# Fitting a nanobody to a YhcH/YjgK/YiaL family protein

This site on a YhcH/YjgK/YiaL family protein from Treponema lecithinolyticum mixes hydrophobic side chains with acidic and basic ones, across helices, loops and strands. A binder has to cover the greasy parts without stranding charged groups away from water or a partner. All structures and effects on binding described here are computed, not measured.

Target: MIFDTLENLSKYEAVLSGVKEAVRVLKETDLKSLEKGSYETQNKCCKYNINEYTSANDKRFEIHKKAADIQIVLSGTEKMEYLPRSFASRAGEYDEKKDVAFFEASGSLSFTAEPGFFVIFFPGEPHRPGLCAQNPEKIKKVIFKIIAE

Starting nanobody: QVQLQESGGGLVQAGGSLTLSCAVSGLTVRLLSMGWFRQAPGKEREFVAAINLVFGNTYYTDSVKGRFTISRDNAKNTVFLQMNSLKPEDTAVYYCAAARVLVTRFSLPESRFDYWGQGTQVTVSS

This is the structural model for those sequences.
Amino acid sequence: MIFDTLENLSKYEAVLSGVKEAVRVLKETDLKSLEKGSYETQNKCCKYNINEYTSANDKRFEIHKKAADIQIVLSGTEKMEYLPRSFASRAGEYDEKKDVAFFEASGSLSFTAEPGFFVIFFPGEPHRPGLCAQNPEKIKKVIFKIIAE
Amino acid sequence: QVQLQESGGGLVQAGGSLTLSCAVSGLTVRLLSMGWFRQAPGKEREFVAAINLVFGNTYYTDSVKGRFTISRDNAKNTVFLQMNSLKPEDTAVYYCAAARVLVTRFSLPESRFDYWGQGTQVTVSS
Repeated sequence: MIFDTLENLSKYEAVLSGVKEAVRVLKETDLKSLEKGSYETQNKCCKYNINEYTSANDKRFEIHKKAADIQIVLSGTEKMEYLPRSFASRAGEYDEKKDVAFFEASGSLSFTAEPGFFVIFFPGEPHRPGLCAQNPEKIKKVIFKIIAE
Repeated sequence: QVQLQESGGGLVQAGGSLTLSCAVSGLTVRLLSMGWFRQAPGKEREFVAAINLVFGNTYYTDSVKGRFTISRDNAKNTVFLQMNSLKPEDTAVYYCAAARVLVTRFSLPESRFDYWGQGTQVTVSS
């Protein structure tokens, strides 16, 4: 898991190849104006979702087996939780079509995500996004889904 | 509260230069973009220039390209507008603005900017 300021995102191109395409999209696209949905990029291994929701504390931990996530809050503030990869064995039934499995747990690390930051969750890393930082609030978020070649 | 304060306005002869400054205070949130807008008497406020504070990209309205330069200091708390080769039609109140979103070439309307200064008058005499 990597959490840093957006200014530093390009420093991670060697760590995750899809970072270069995510930076290009961030420079060239008015992401805040996009409707909820899924979007293609020039890189077939990099797609992104625009999500809108209200933060809530009833979220479960999730893992992805195929994709790494680059999550960037465009509007609002949410809390996210993280658990070490070794906790992934607690996951319930894996949904192959959605690339997700869920489980209940308490996080080892929590942090606040807001505009100006990014988080990378690698495949198999348990994470619990969309939690209330203080009170429920509307969140607009871009999630870059990065798959291996 | 985020507050923006413009300075450096004034009276200048056509062909002259001015540098506007925008100082940011009360930073409780990250600012991702800053820009300059202007409003001439009897006209709507118009976009002049913007800078993406994350990636450093700059954008200009066509009428100021090659004459105006937006820049920032190393501390990223002050943004400048260098105005060269000034014309009488550049006479306006100039507003500094800031946004919590990244500006791109398609995201320059004033509705993208969340914080505004009170403006500084620039008058270019013929």

Numbering runs sequentially along each chain, without an antibody scheme. Substitutions are always in the nanobody, and each candidate is compared with the parent sequence, the best design so far.

## N57S/T104V

Against the target, N57S/T104V makes for a better predicted binder and becomes the parent sequence. In CDR2, N57 only grazes target K27, and serine makes no lasting contact. In CDR3, T104 rests against target K27 and T29, while valine also reaches E28 and D30. Replacing a hydroxyl with a methyl may favor this broader packing, but neither substitution is tested alone.

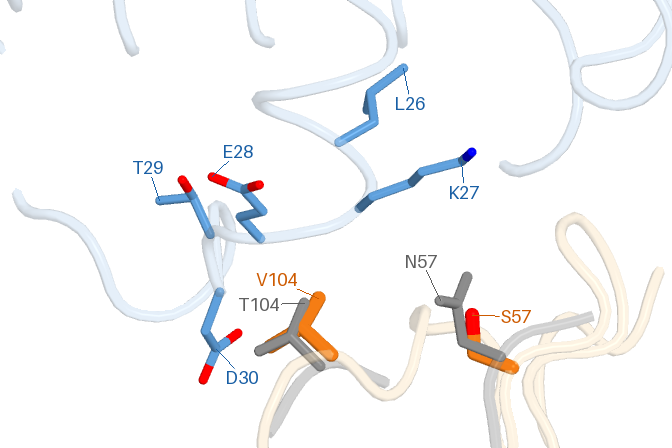
N57S/T104V near target residues L26 to D30, with old side chains gray, new ones orange and the target's residues blue. In every panel, a dashed line is a polar contact in that particular model; the discussion ignores those that don't recur across predictions.

## F106S

When F106S is introduced, predicted binding improves, and the substitution is kept. Neither side chain at this CDR3 position steadily touches the target, so contacts do not explain the gain.

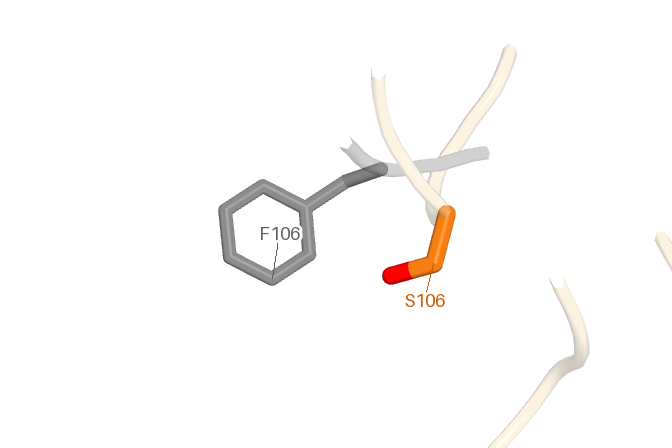
F106S, with no target residue close enough to draw.

## F55D

There is reason to expect that F55D makes binding much weaker. The CDR2 phenylalanine lies against target V23, L26 and K27, whereas the aspartate variant cannot be placed reliably. A small, charged group is probably a poor cover for this largely hydrophobic stretch of helix, even with a lysine nearby.

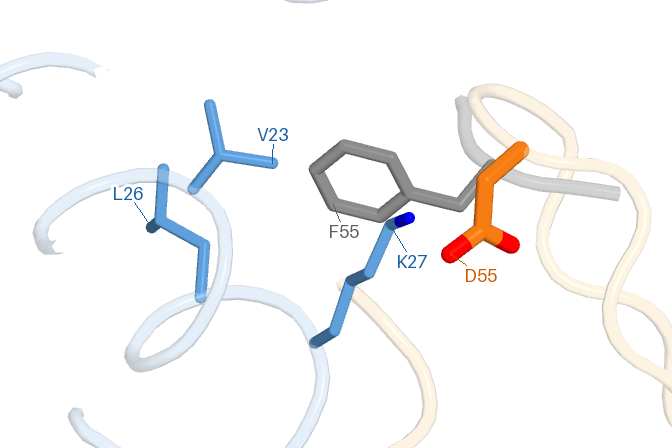
F55D laid onto the earlier pose, beside target V23, L26 and K27.

## R112L

Evaluating R112L suggests much poorer binding. In CDR3, R112 forms a salt bridge with target D30, and leucine loses steady contact altogether. Nanobody R30 gains a hydrogen bond to the backbone of target G116, which evidently does not compensate. The aspartate seems to need a polar partner.

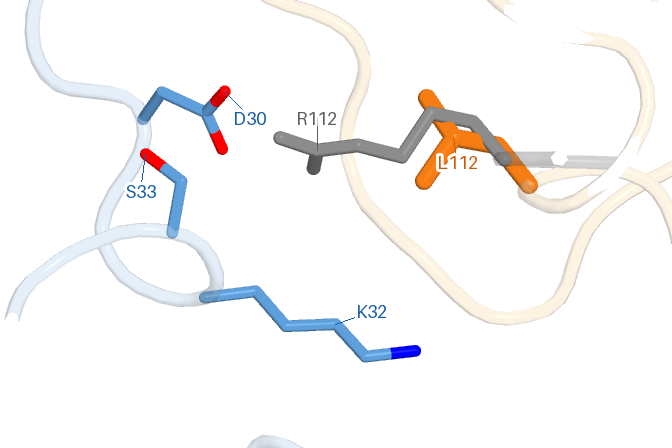
R112L near target D30, K32 and S33.

## R100L

The R100L variant is predicted to bind more weakly than the parent sequence. R100, in CDR3, pairs with target E114 and leans on P115. Leucine cannot form the salt bridge and only brushes the proline, so both charge and reach may matter.

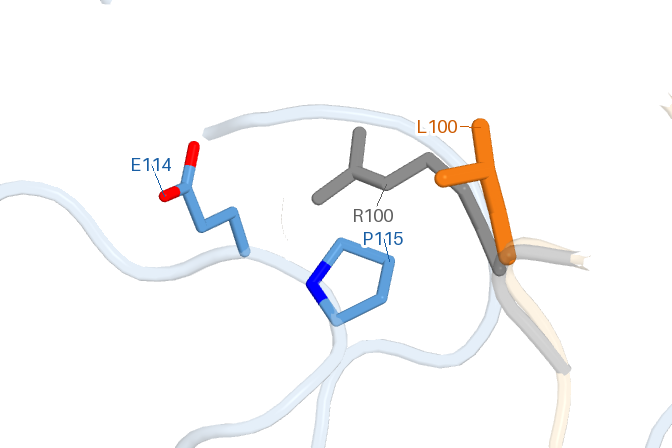
R100L near target E114 and P115.

## R30K/L102V

Against the target, R30K/L102V makes for a far worse predicted binder. In CDR1, lysine preserves the arginine's salt bridge to target E7 and its contact with G116, but gives up T5 and F117. In CDR3, the shorter valine scarcely reaches target L26, against which L102 rests. Nanobody F55 also loses target V23. Both substitutions are conservative, yet each sheds packing, and their costs cannot be separated.

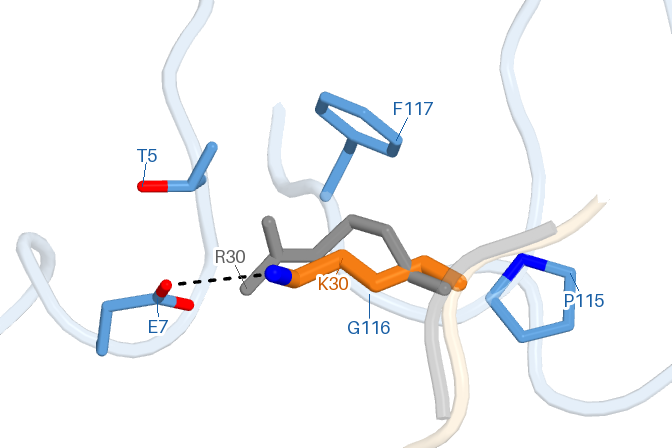
R30K near target T5, E7, P115, G116 and F117.

## L32F/R112T

After L32F/R112T, the nanobody is expected to hold the target far more loosely, and its position becomes uncertain. In the parent sequence, CDR1 residue L32 sits against target P115 and G116, while R112 pairs with target D30. Phenylalanine may crowd the former loop, or threonine may fall short of the aspartate.

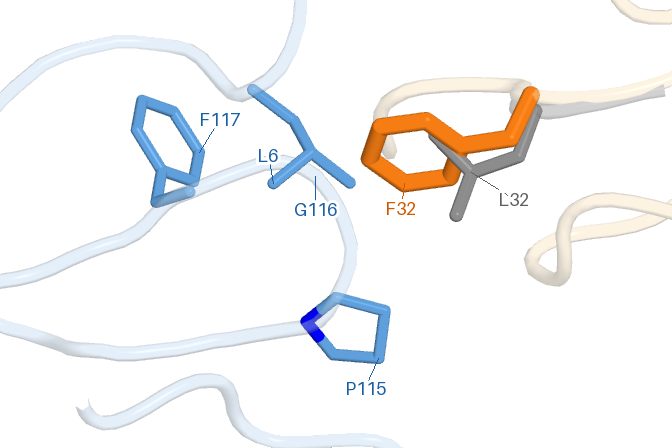
L32F laid onto the earlier pose, beside target L6, P115, G116 and F117.

## L102A

When L102A is introduced, predicted binding declines sharply, and no dependable complex emerges. Alanine removes most of the side chain that meets target L26. This single substitution suggests that the leucine-to-leucine contact matters greatly.

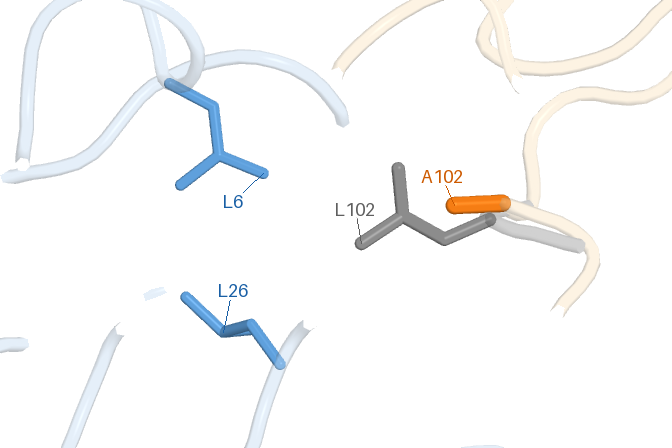
L102A near target L6 and L26.

## V54R/V104N

There is reason to expect that V54R/V104N makes binding much weaker, with no trustworthy placement on the target. V54, in CDR2, nestles against target L6 and E7, and V104 against target K27, T29 and D30. Arginine adds bulk and charge, while asparagine adds polarity. Either could spoil a close, nonpolar fit.

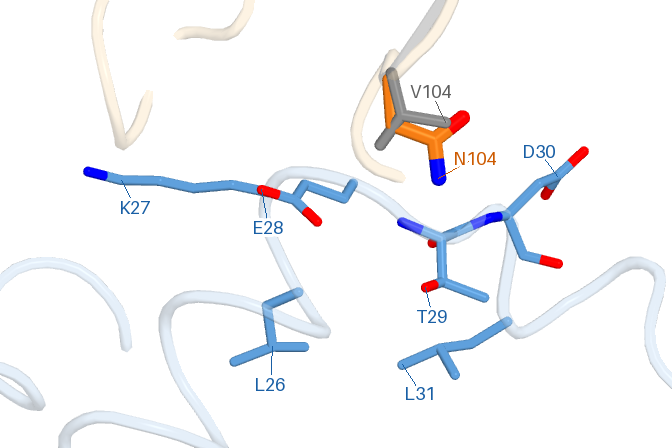
V104N laid onto the earlier pose, beside target residues L26 to L31.

## L32I/R100K

Evaluating L32I/R100K suggests much poorer binding, and the binding orientation is unresolved. The original side chains both touch target P115, with L32 also meeting G116 and R100 pairing with E114. Isoleucine branches nearer the backbone, and lysine lacks arginine's flat guanidinium group. Keeping the chemical class is apparently insufficient at one or both positions.

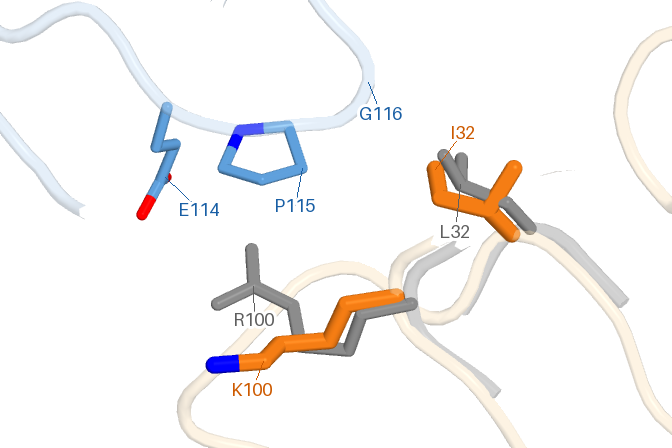
L32I/R100K near target E114, P115 and G116.

## F55P

The F55P variant is predicted to bind far more weakly than the parent sequence and has no credible docked arrangement. Proline removes the aromatic ring from target V23, L26 and K27 and may distort CDR2. Together with F55D, this points to a need for a large hydrophobic surface.

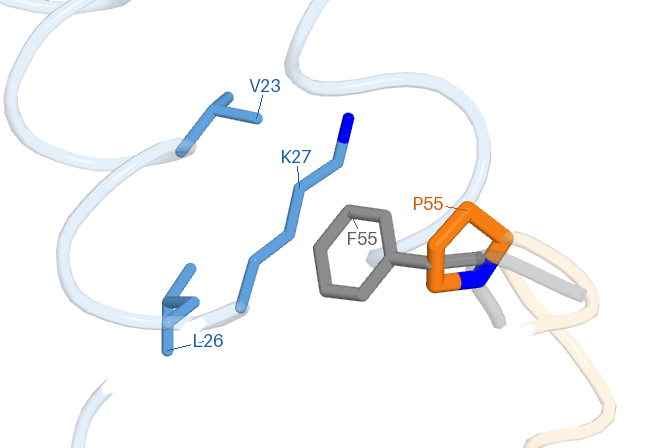
F55P laid onto the earlier pose, beside target V23, L26 and K27.

## L53R/R100S

Against the target, L53R/R100S makes for a much worse predicted binder, with no clear binding mode. L53, in CDR2, only skims target E7. An arginine there could in principle pair with that glutamate, but nothing shows that it does. Serine cannot replace the R100 salt bridge to target E114, a plausible cost that is not isolated here.

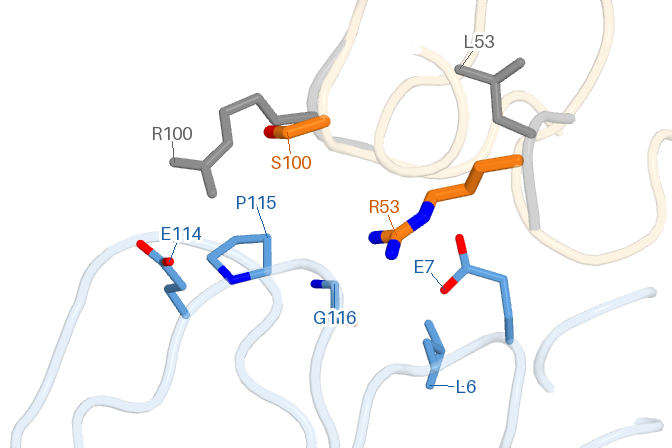
L53R/R100S laid onto the earlier pose, beside target L6, E7, E114, P115 and G116.

## R100E

After R100E, the modelled nanobody holds the target far more loosely. The salt bridge to target E114 disappears, the new glutamate only grazes target L74 and P115, and nanobody F55 loses target V23. Charge reversal fares worse than neutral leucine, consistent with repulsion from E114.

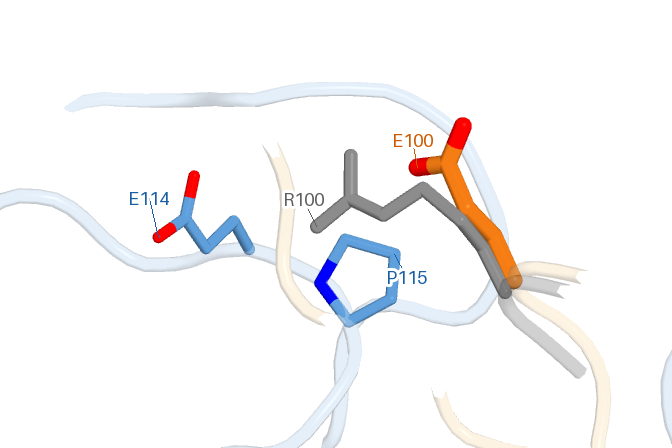
R100E near target E114 and P115.

## V54Q

When V54Q is introduced, predicted binding declines steeply, and the complex cannot be modelled with confidence. Glutamine is longer and more polar than the valine beside target L6 and E7. This spot seems to prefer a compact hydrophobic group.

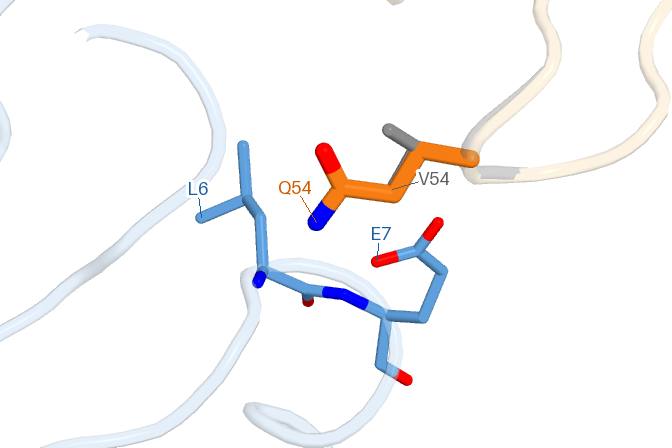
V54Q laid onto the earlier pose, beside target L6 and E7.

## V103I/V104T

There is reason to expect that V103I/V104T makes binding weaker. CDR3 position 103 has no persistent target contact with either side chain. Restoring threonine at 104 retains target T29 but loses K27 and D30. Nanobody R30 gains a hydrogen bond to the target G116 backbone but loses T5, and R100 loses its packing against target P115. This fits a preference for valine at 104, although V103I may contribute.

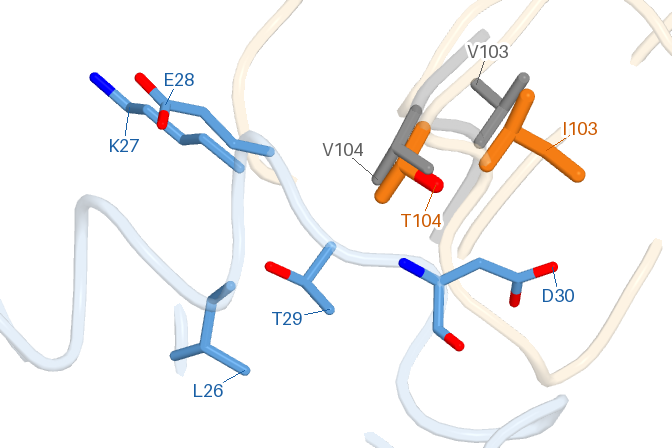
V103I/V104T near target residues L26 to D30.

## R112Y

Evaluating R112Y suggests better binding, and the substitution is kept. Tyrosine exchanges the salt bridge to target D30 for a hydrogen bond and settles against target D30 and K32. Nanobody V104 also regains contact with target E28. Set beside R112L, this suggests that a positive charge is dispensable if the side chain reaches the aspartate with a hydrogen-bonding group.

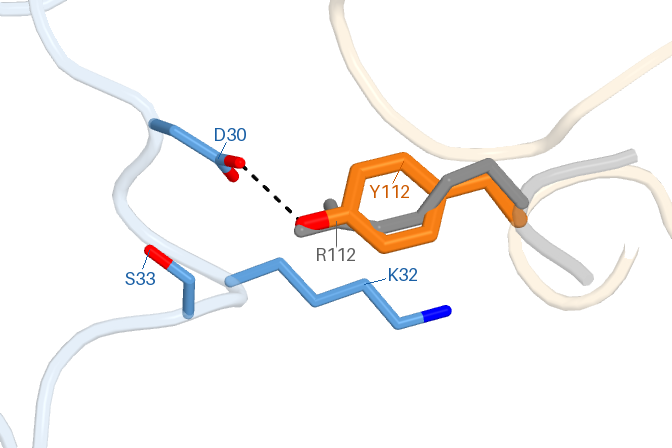
R112Y near target D30, K32 and S33.

## The resulting nanobody

The best design carries N57S/T104V/F106S/R112Y. It is predicted to bind far better than the starting nanobody, with a confidently modelled interface in which its R105 also forms a salt bridge with target D30.

Final sequence: QVQLQESGGGLVQAGGSLTLSCAVSGLTVRLLSMGWFRQAPGKEREFVAAINLVFGSTYYTDSVKGRFTISRDNAKNTVFLQMNSLKPEDTAVYYCAAARVLVVRSSLPESYFDYWGQGTQVTVSS

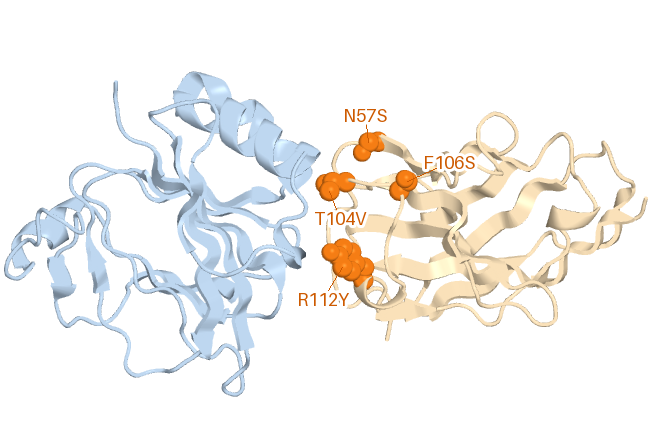
The final complex, with the target pale blue, the nanobody pale orange and side chains that differ from the start as orange spheres.

## What this target wants

The predictions favor well-fitted hydrophobic side chains against the target's helices: compact V54 at target L6, aromatic F55 across V23, L26 and K27, and full-length L102 at L26. Valine also appears to suit nanobody position 104, and leucine position 32, though that evidence comes from paired substitutions.

The target's acidic residues call for partners. Nanobody R100 meets E114, R30 meets E7, and R105 and Y112 attend to D30, with tyrosine favored over arginine at 112. Serine is preferred to phenylalanine at 106 for reasons the contacts leave open.

The predictions argue against shrinking the hydrophobic anchors or making them polar, removing or reversing the charge at 100, and placing a purely nonpolar side chain at 112. Even conservative substitutions deserve caution where they alter a contacting residue's shape.